# Substitutions at the interface between a minibinder and a bacterial YbjN domain-containing protein

Target sequence: MSNWDKDSFIEHMRENCSREIAKIGEAIIQFAEQHASDISWGRGTDHGTMTYRCDSDDGNLPLFHMTSIGQLNLQINFMRSKEIPPMVIRDVVIKLESNFLMDYDEDGYPSDVFVSMEDLFHTQSQVDKFIKTMEGATYRLKQ

Starting minibinder: LSEKYREARAAIEAIEDPEKREAGLKMLEDGRELVKEASGFPENADNMSEDEVVHFFRNLFIEDGLQDEMALFTEDELEALLKNIGLALINQ

Predicted starting complex, target first:
Amino acid sequence: MSNWDKDSFIEHMRENCSREIAKIGEAIIQFAEQHASDISWGRGTDHGTMTYRCDSDDGNLPLFHMTSIGQLNLQINFMRSKEIPPMVIRDVVIKLESNFLMDYDEDGYPSDVFVSMEDLFHTQSQVDKFIKTMEGATYRLKQ
Amino acid sequence: LSEKYREARAAIEAIEDPEKREAGLKMLEDGRELVKEASGFPENADNMSEDEVVHFFRNLFIEDGLQDEMALFTEDELEALLKNIGLALINQ
């Protein structure tokens, strides 16, 4: 049985993250509610895990996870394991690398791991670009 | 209990690092309980590639809040563990 819902997740973020990270989390949740095909909030004892899912020809795909302790996990390697057109994945990877000043090696992606949102988001522009990247990926996967 | 499950458990119990061993056992037991609750999972198991099994259980354990347990392992170790656990539970 699920232990988390939207309200408990947001409250936990407010208690366990900086004010700025909790606001970013709320913006990502608002985006998720408007664009996701499906959202789950997790079953963990110590924190919630929001999963953003998008319907596609290859099934219902998790694109990212966000925890109520301010972490983000991008499902790039998972997308590679499906029959998703490589151009969709490449576009997402290029945009994420530019936005976060990271080098995702396409042949050796870092395993889909959690990264602190404090390490990812330093400006509102980075938040907006992340949301737009996920919105674009969602649109292209639903095609 | 299937032979694959016993083999998976024995392999995890053979891990010398007690933190890794405990984490692996927790993932195996939680996976078993979660699969019993997932009514559709056994029906499509034969259609899943090994990579799909690994990613399915990775996401399952992430949603179960086991990211700290998973982080004890290197990526190569984790993929092998998830494959071992996943194949054991699919064949139950």

The target site comprised strands bearing T51, R53, H65 and Q71, a helix bearing F78, and loops carrying R43, Q75, Y109–D112 and F114. The starting binder engaged it mainly through helix 3. All structures and binding effects were computed rather than measured. Each variant was compared with the template, the best design up to that point.

## 1. N59W, I62L, Q67L and E75H

This variant was predicted to bind far less tightly than the starting template. Binder N59 had hydrogen-bonded to target H65 and Q75, and binder Q67 to target Q71. Replacing both amides with hydrophobic groups may have been costly, but no reliable pose emerged.

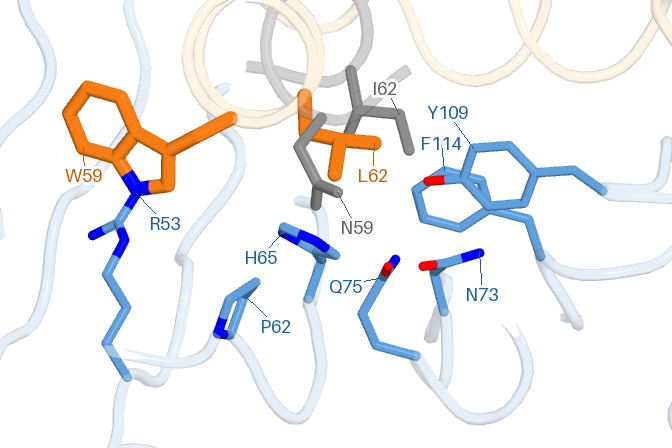
N59W and I62L near target H65, Q75 and F114, with old side chains gray, new ones orange and target residues blue. Throughout, dashed lines are the polar contacts of just the one model drawn; only those that persist from model to model count as bonds in the text.

## 2. H55Y, N59S, I62T and Q67V

When modeled together, these substitutions appeared to impair binding severely. Binder H55 and I62 had rested against target F78 and F114, respectively. Both were replaced along with the same two amides, and the uncertain pose implicated no single change.

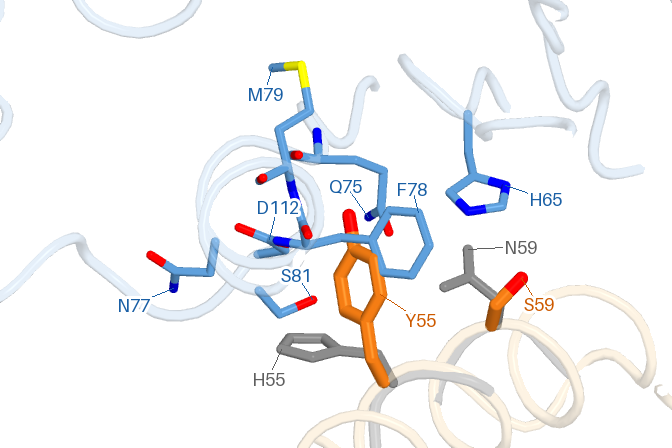
H55Y and N59S, superimposed on the template pose near target H65, Q75 and F78.

## 3. H55I

According to the prediction, H55I made the binder worse at holding the target. The flat histidine ring may have suited target F78 better than a branched aliphatic chain, although the variant could not be placed reliably.

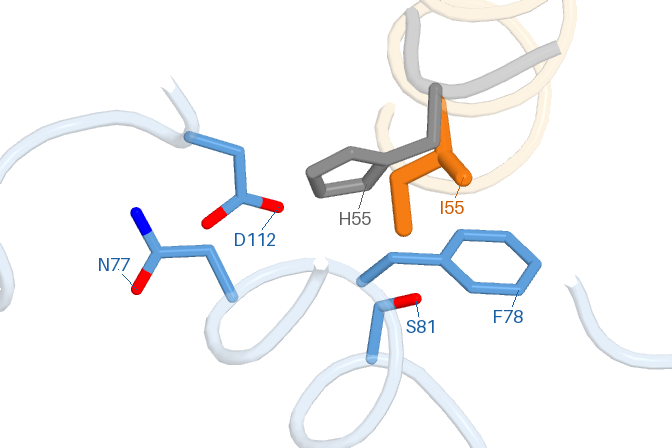
H55I, superimposed on the template pose near target F78 and S81.

## 4. I62A

The I62A substitution greatly compromised predicted affinity. The isoleucine had lain against target H65 and F114, and truncating it left no dependable pose. A methyl group was probably too small to cover these rings.

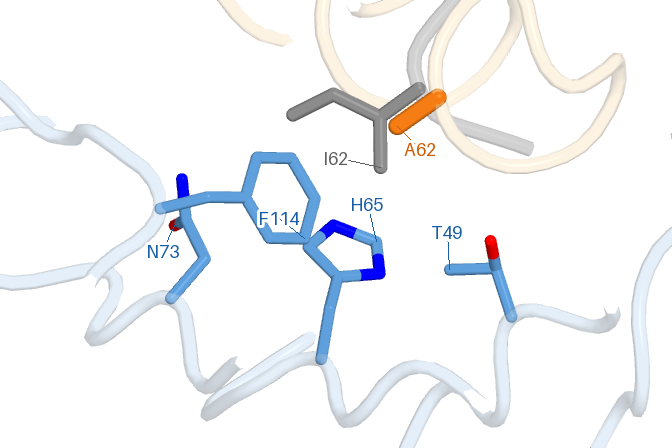
I62A beside target H65 and F114.

## 5. E52Y, E63L, D64E and Q67V

These changes hurt modeled binding badly. Binder E63 had formed salt bridges with target R43 and R53, and binder E52 with target K82. Neutral replacements could not preserve those pairings, a plausible contribution given no clear structure of the complex.

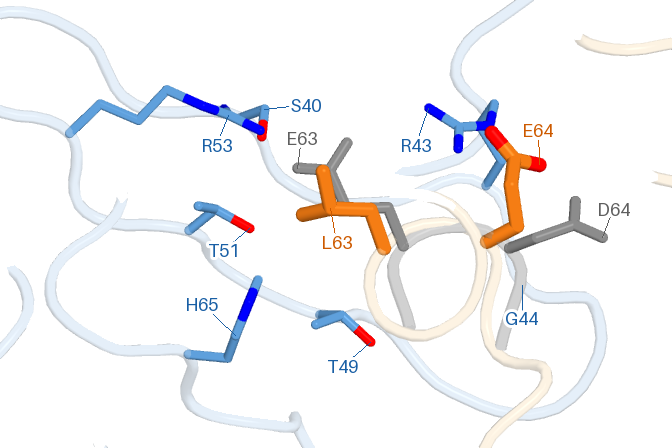
E63L and D64E, superimposed on the template pose near target R43, T51 and R53.

## 6. E52Y, N59T, E63Y and D64Y

The expected effect on affinity was strongly detrimental. Tyrosines replaced acidic residues near target R43, R53 and K82, while binder position 59 lost its amide. The pose was unresolved, but lost charge pairing and added bulk were both possible causes.

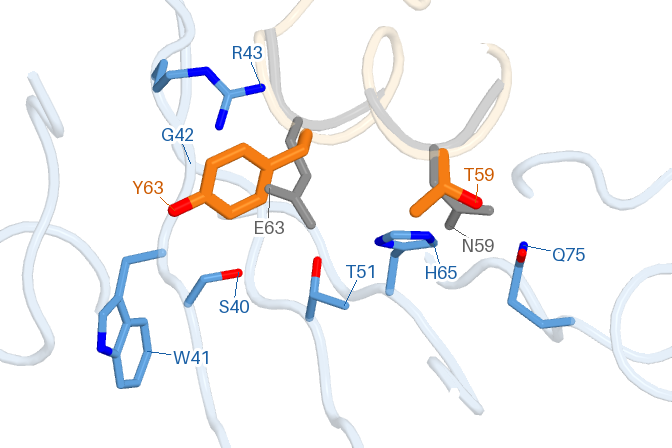
E63Y and N59T, superimposed on the template pose near target R43, H65 and Q75.

## 7. D30V, I62S, Q67K and D76E

This variant was expected to bind much more weakly than the template, and it had no convincing pose. Binder D30 and D76 had lacked stable target contacts, whereas I62 and Q67 both met target F114. Serine may have shared alanine's lack of bulk at position 62.

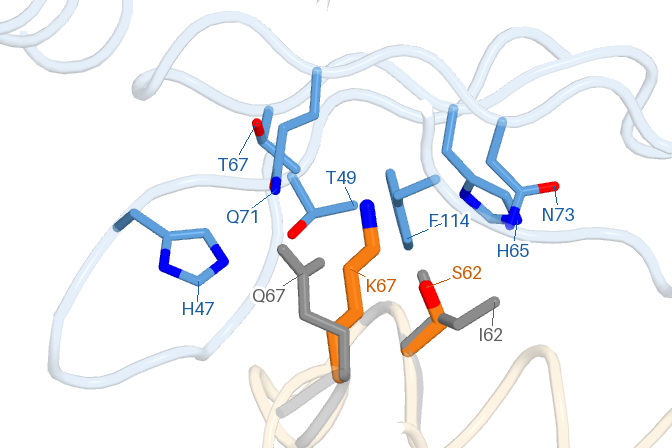
I62S and Q67K, superimposed on the template pose near target H65, Q71 and F114.

## 8. D64N, E75Q, D76K and E79S

In the model, this combination greatly enhanced binding, and it became the template. The original acidic residues had at most grazed the target. Binder N64 now hydrogen-bonded to the backbone of target R43, and binder Q75 to the backbone of target D107 and Y109. Binder S79 settled against target P110, while binder K76 found no lasting partner.

The pose also shifted. Binder E37 gained a salt bridge to target R43 and binder V54 reached target P110. Hydrogen bonds were lost between binder N59 and target H65, and between the backbone of binder L60 and E63 and target R43. Amides can donate hydrogen bonds that carboxylates cannot, and removing negative charge may have eased the approach to target D107 and D112. No substitution could be credited individually.

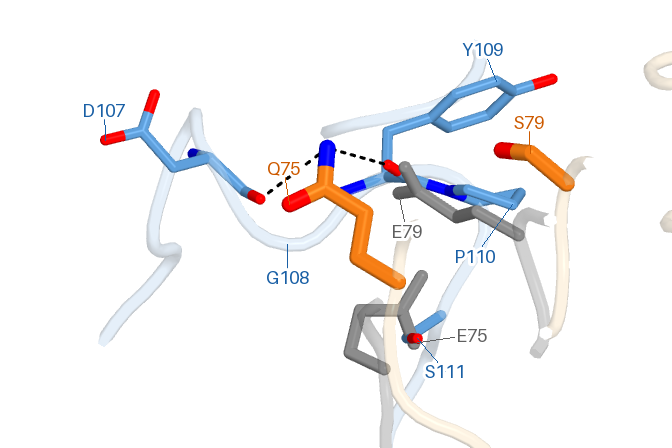
E75Q and E79S beside target D107, Y109 and P110.

## 9. P42A

P42A was predicted to leave the binder far worse at holding the target. Neither residue at this loop position made a persistent contact. Elsewhere, packing against target R43 and F78 diminished despite new polar contacts with target K82, H65 and T51. Proline's rigidity may have supported the interface indirectly.

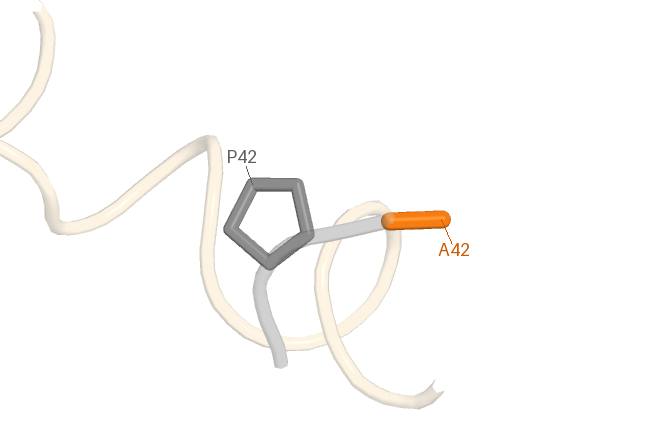
P42A, with the template superimposed on the new pose and no target residue close enough to show.

## 10. E33L, L34V, G65H and F73V

These substitutions sharply reduced computed affinity. Binder E33 and L34 had contacted target M1 and R43, and binder G65 had brushed target H47 and T49. Histidine may have crowded that loop, but without a trustworthy pose the cause remained open.

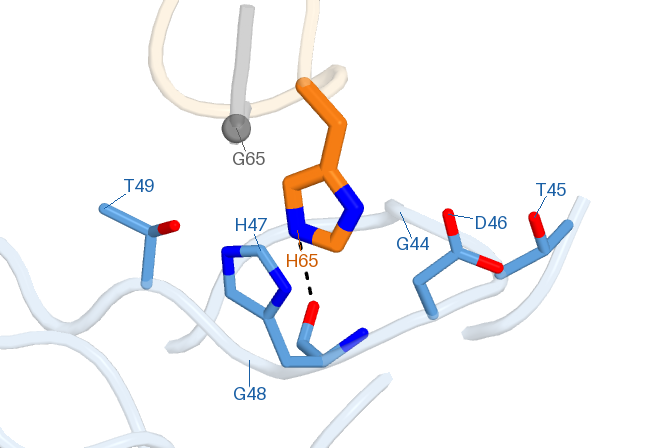
G65H near target H47 and T49.

## 11. E33K, E37D, N59L and I62V

This set hurt predicted binding. Binder D37 and V62 retained their predecessors' contacts. Binder L59 lay against target P62 and F78 but lacked the hydrogen bond to target Q75, and the backbone of binder K33 no longer bonded to target R43. Binder H55 also left target F78. These losses apparently outweighed the added packing.

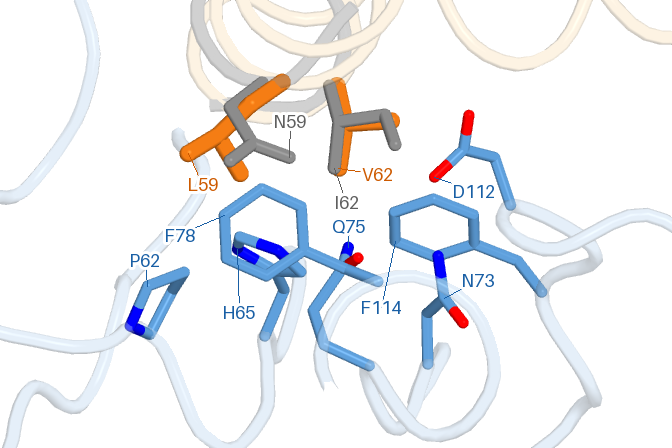
I62V and N59L among target P62, H65, Q75, F78 and F114.

## 12. Q67Y

The computed effect of Q67Y was highly detrimental. Tyrosine stayed against target F114 but lost the glutamine's hydrogen bonds to target H47 and Q71, suggesting that packing alone was insufficient at this helix 4 position.

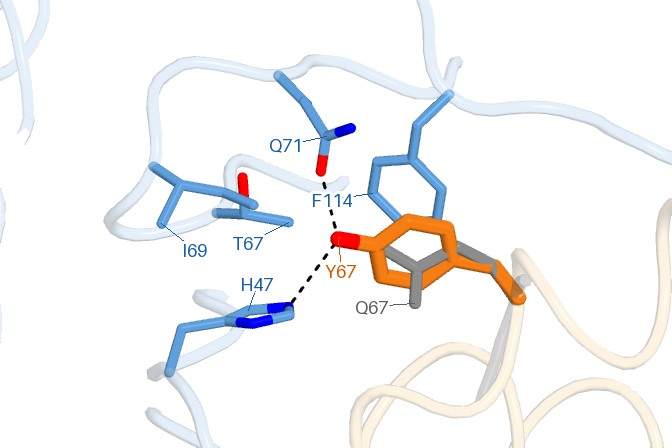
Q67Y beside target H47, Q71 and F114.

## 13. E37S

The E37S variant was predicted to bind about as well as the template and was not retained. A hydrogen bond to target R43 replaced the salt bridge and packing, so this loop position seemed not to require a charge.

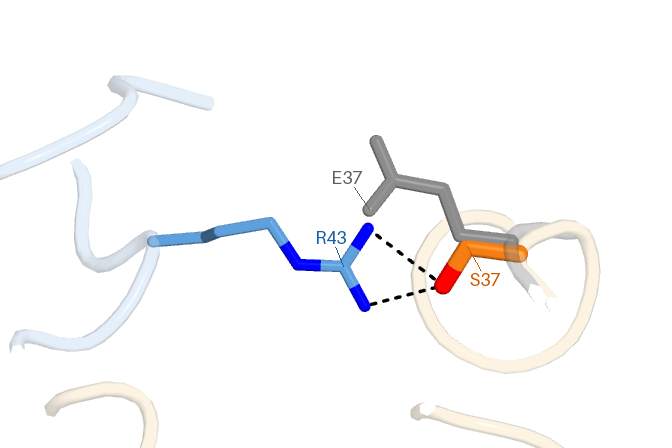
E37S beside target R43.

## 14. L78R

As modeled, L78R severely impaired binding. The helix 5 leucine had leaned on target P110, whose nonpolar ring was probably a poor partner for a long, charged side chain. The variant's placement was uncertain.

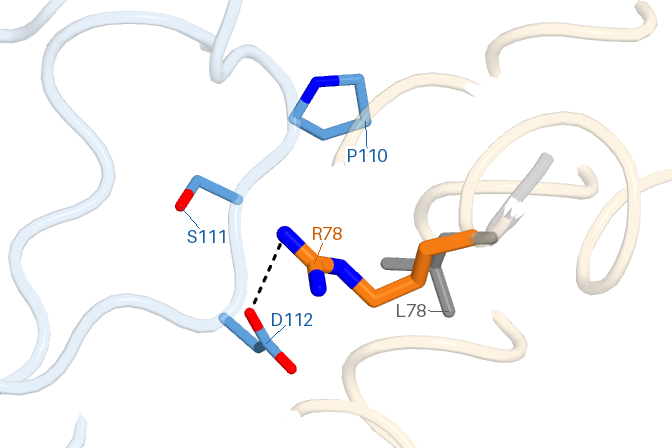
L78R near target P110, S111 and D112.

## 15. D68Q

According to the prediction, D68Q made the binder better at holding the target, and this variant became the template. The helix 4 aspartate had no consistent contact, whereas glutamine lightly touched target I69 and Q71. Binder I62 meanwhile lost contact with target D112. Removing a charge may have helped, but the contacts did not clearly explain the gain.

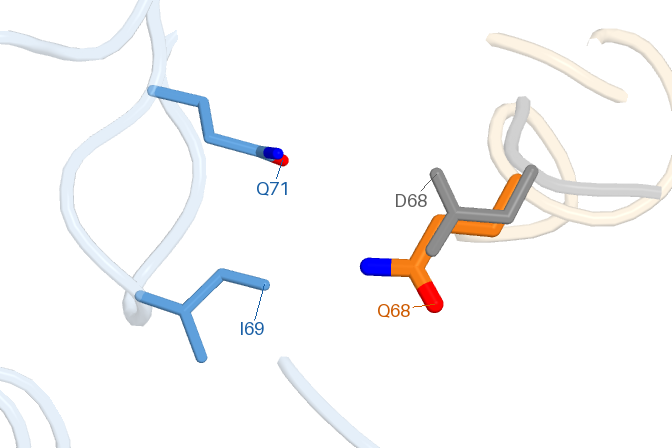
D68Q beside target I69 and Q71.

## 16. R58S

R58S heavily compromised modeled affinity. From helix 3, the arginine had formed a salt bridge with target D112, hydrogen-bonded to target Q75 and the P110 backbone, and stretched along target Y109 and P110. Serine only skimmed those last residues, presumably lacking both the reach and the charge to substitute.

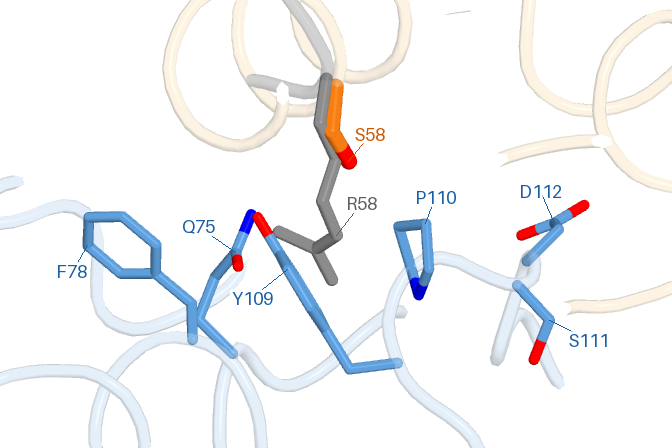
R58S among target Q75, Y109, P110 and D112.

## 17. L34I, R58S, Q67P and T74S

These changes were predicted to hurt binding greatly. Binder positions 34, 58 and 74 disengaged, and binder P67 touched target H47 and F114 without the glutamine's hydrogen bonds. New contacts with target S81, H65 and T49 apparently did not compensate, consistent with the effect of R58S alone.

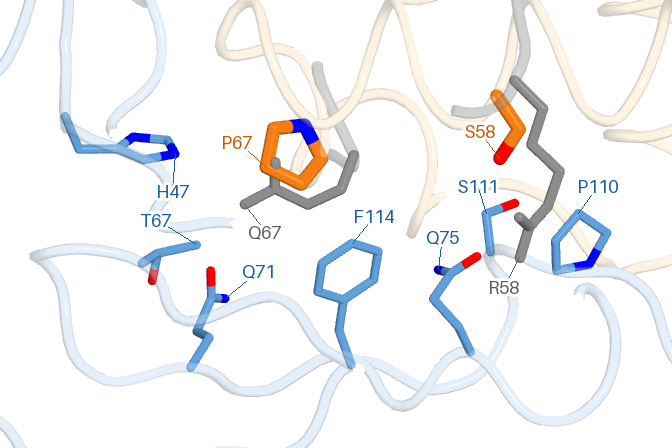
Q67P and R58S near target H47, Q71, P110 and F114.

## The final design and what the predictions favored

The best design carried D64N, D68Q, E75Q, D76K and E79S. Its interface was modeled with confidence, and it was predicted to bind far better than the starting design.

Final sequence: LSEKYREARAAIEAIEDPEKREAGLKMLEDGRELVKEASGFPENADNMSEDEVVHFFRNLFIENGLQQEMALFTQKELSALLKNIGLALINQ

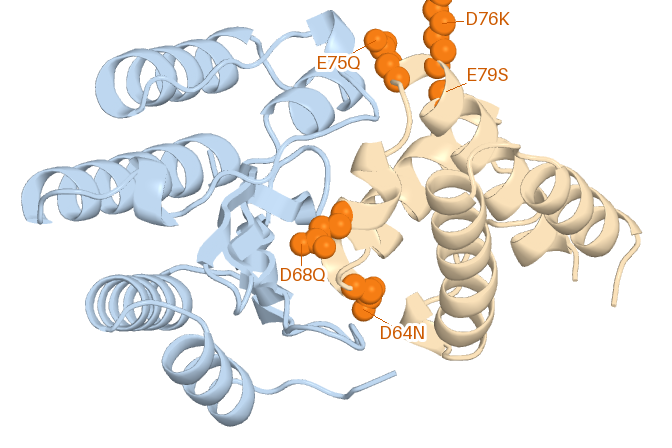
The final complex, with the target pale blue, the binder pale orange and substituted side chains as orange spheres.

The predictions favored an interface centered on binder helix 3, with histidine at 55 against target F78, arginine at 58 reaching target D112, and a substantial hydrophobic side chain at 62 over target H65 and F114. Beyond that helix, they favored glutamine at 67 for target H47 and Q71, leucine at 78 for target P110, and proline at 42. Binder N59 and E63 supplied polar partners for target Q75 and R53, although neither was varied alone.

Around this center, the models preferred fewer acidic residues: glutamine at binder position 68 and, as a group, amides at 64 and 75, lysine at 76 and serine at 79. Position 37 accepted either glutamate or serine. The predictions argued against truncating binder R58 or I62, exchanging the amide at 67 for an aromatic ring, or placing arginine against target P110.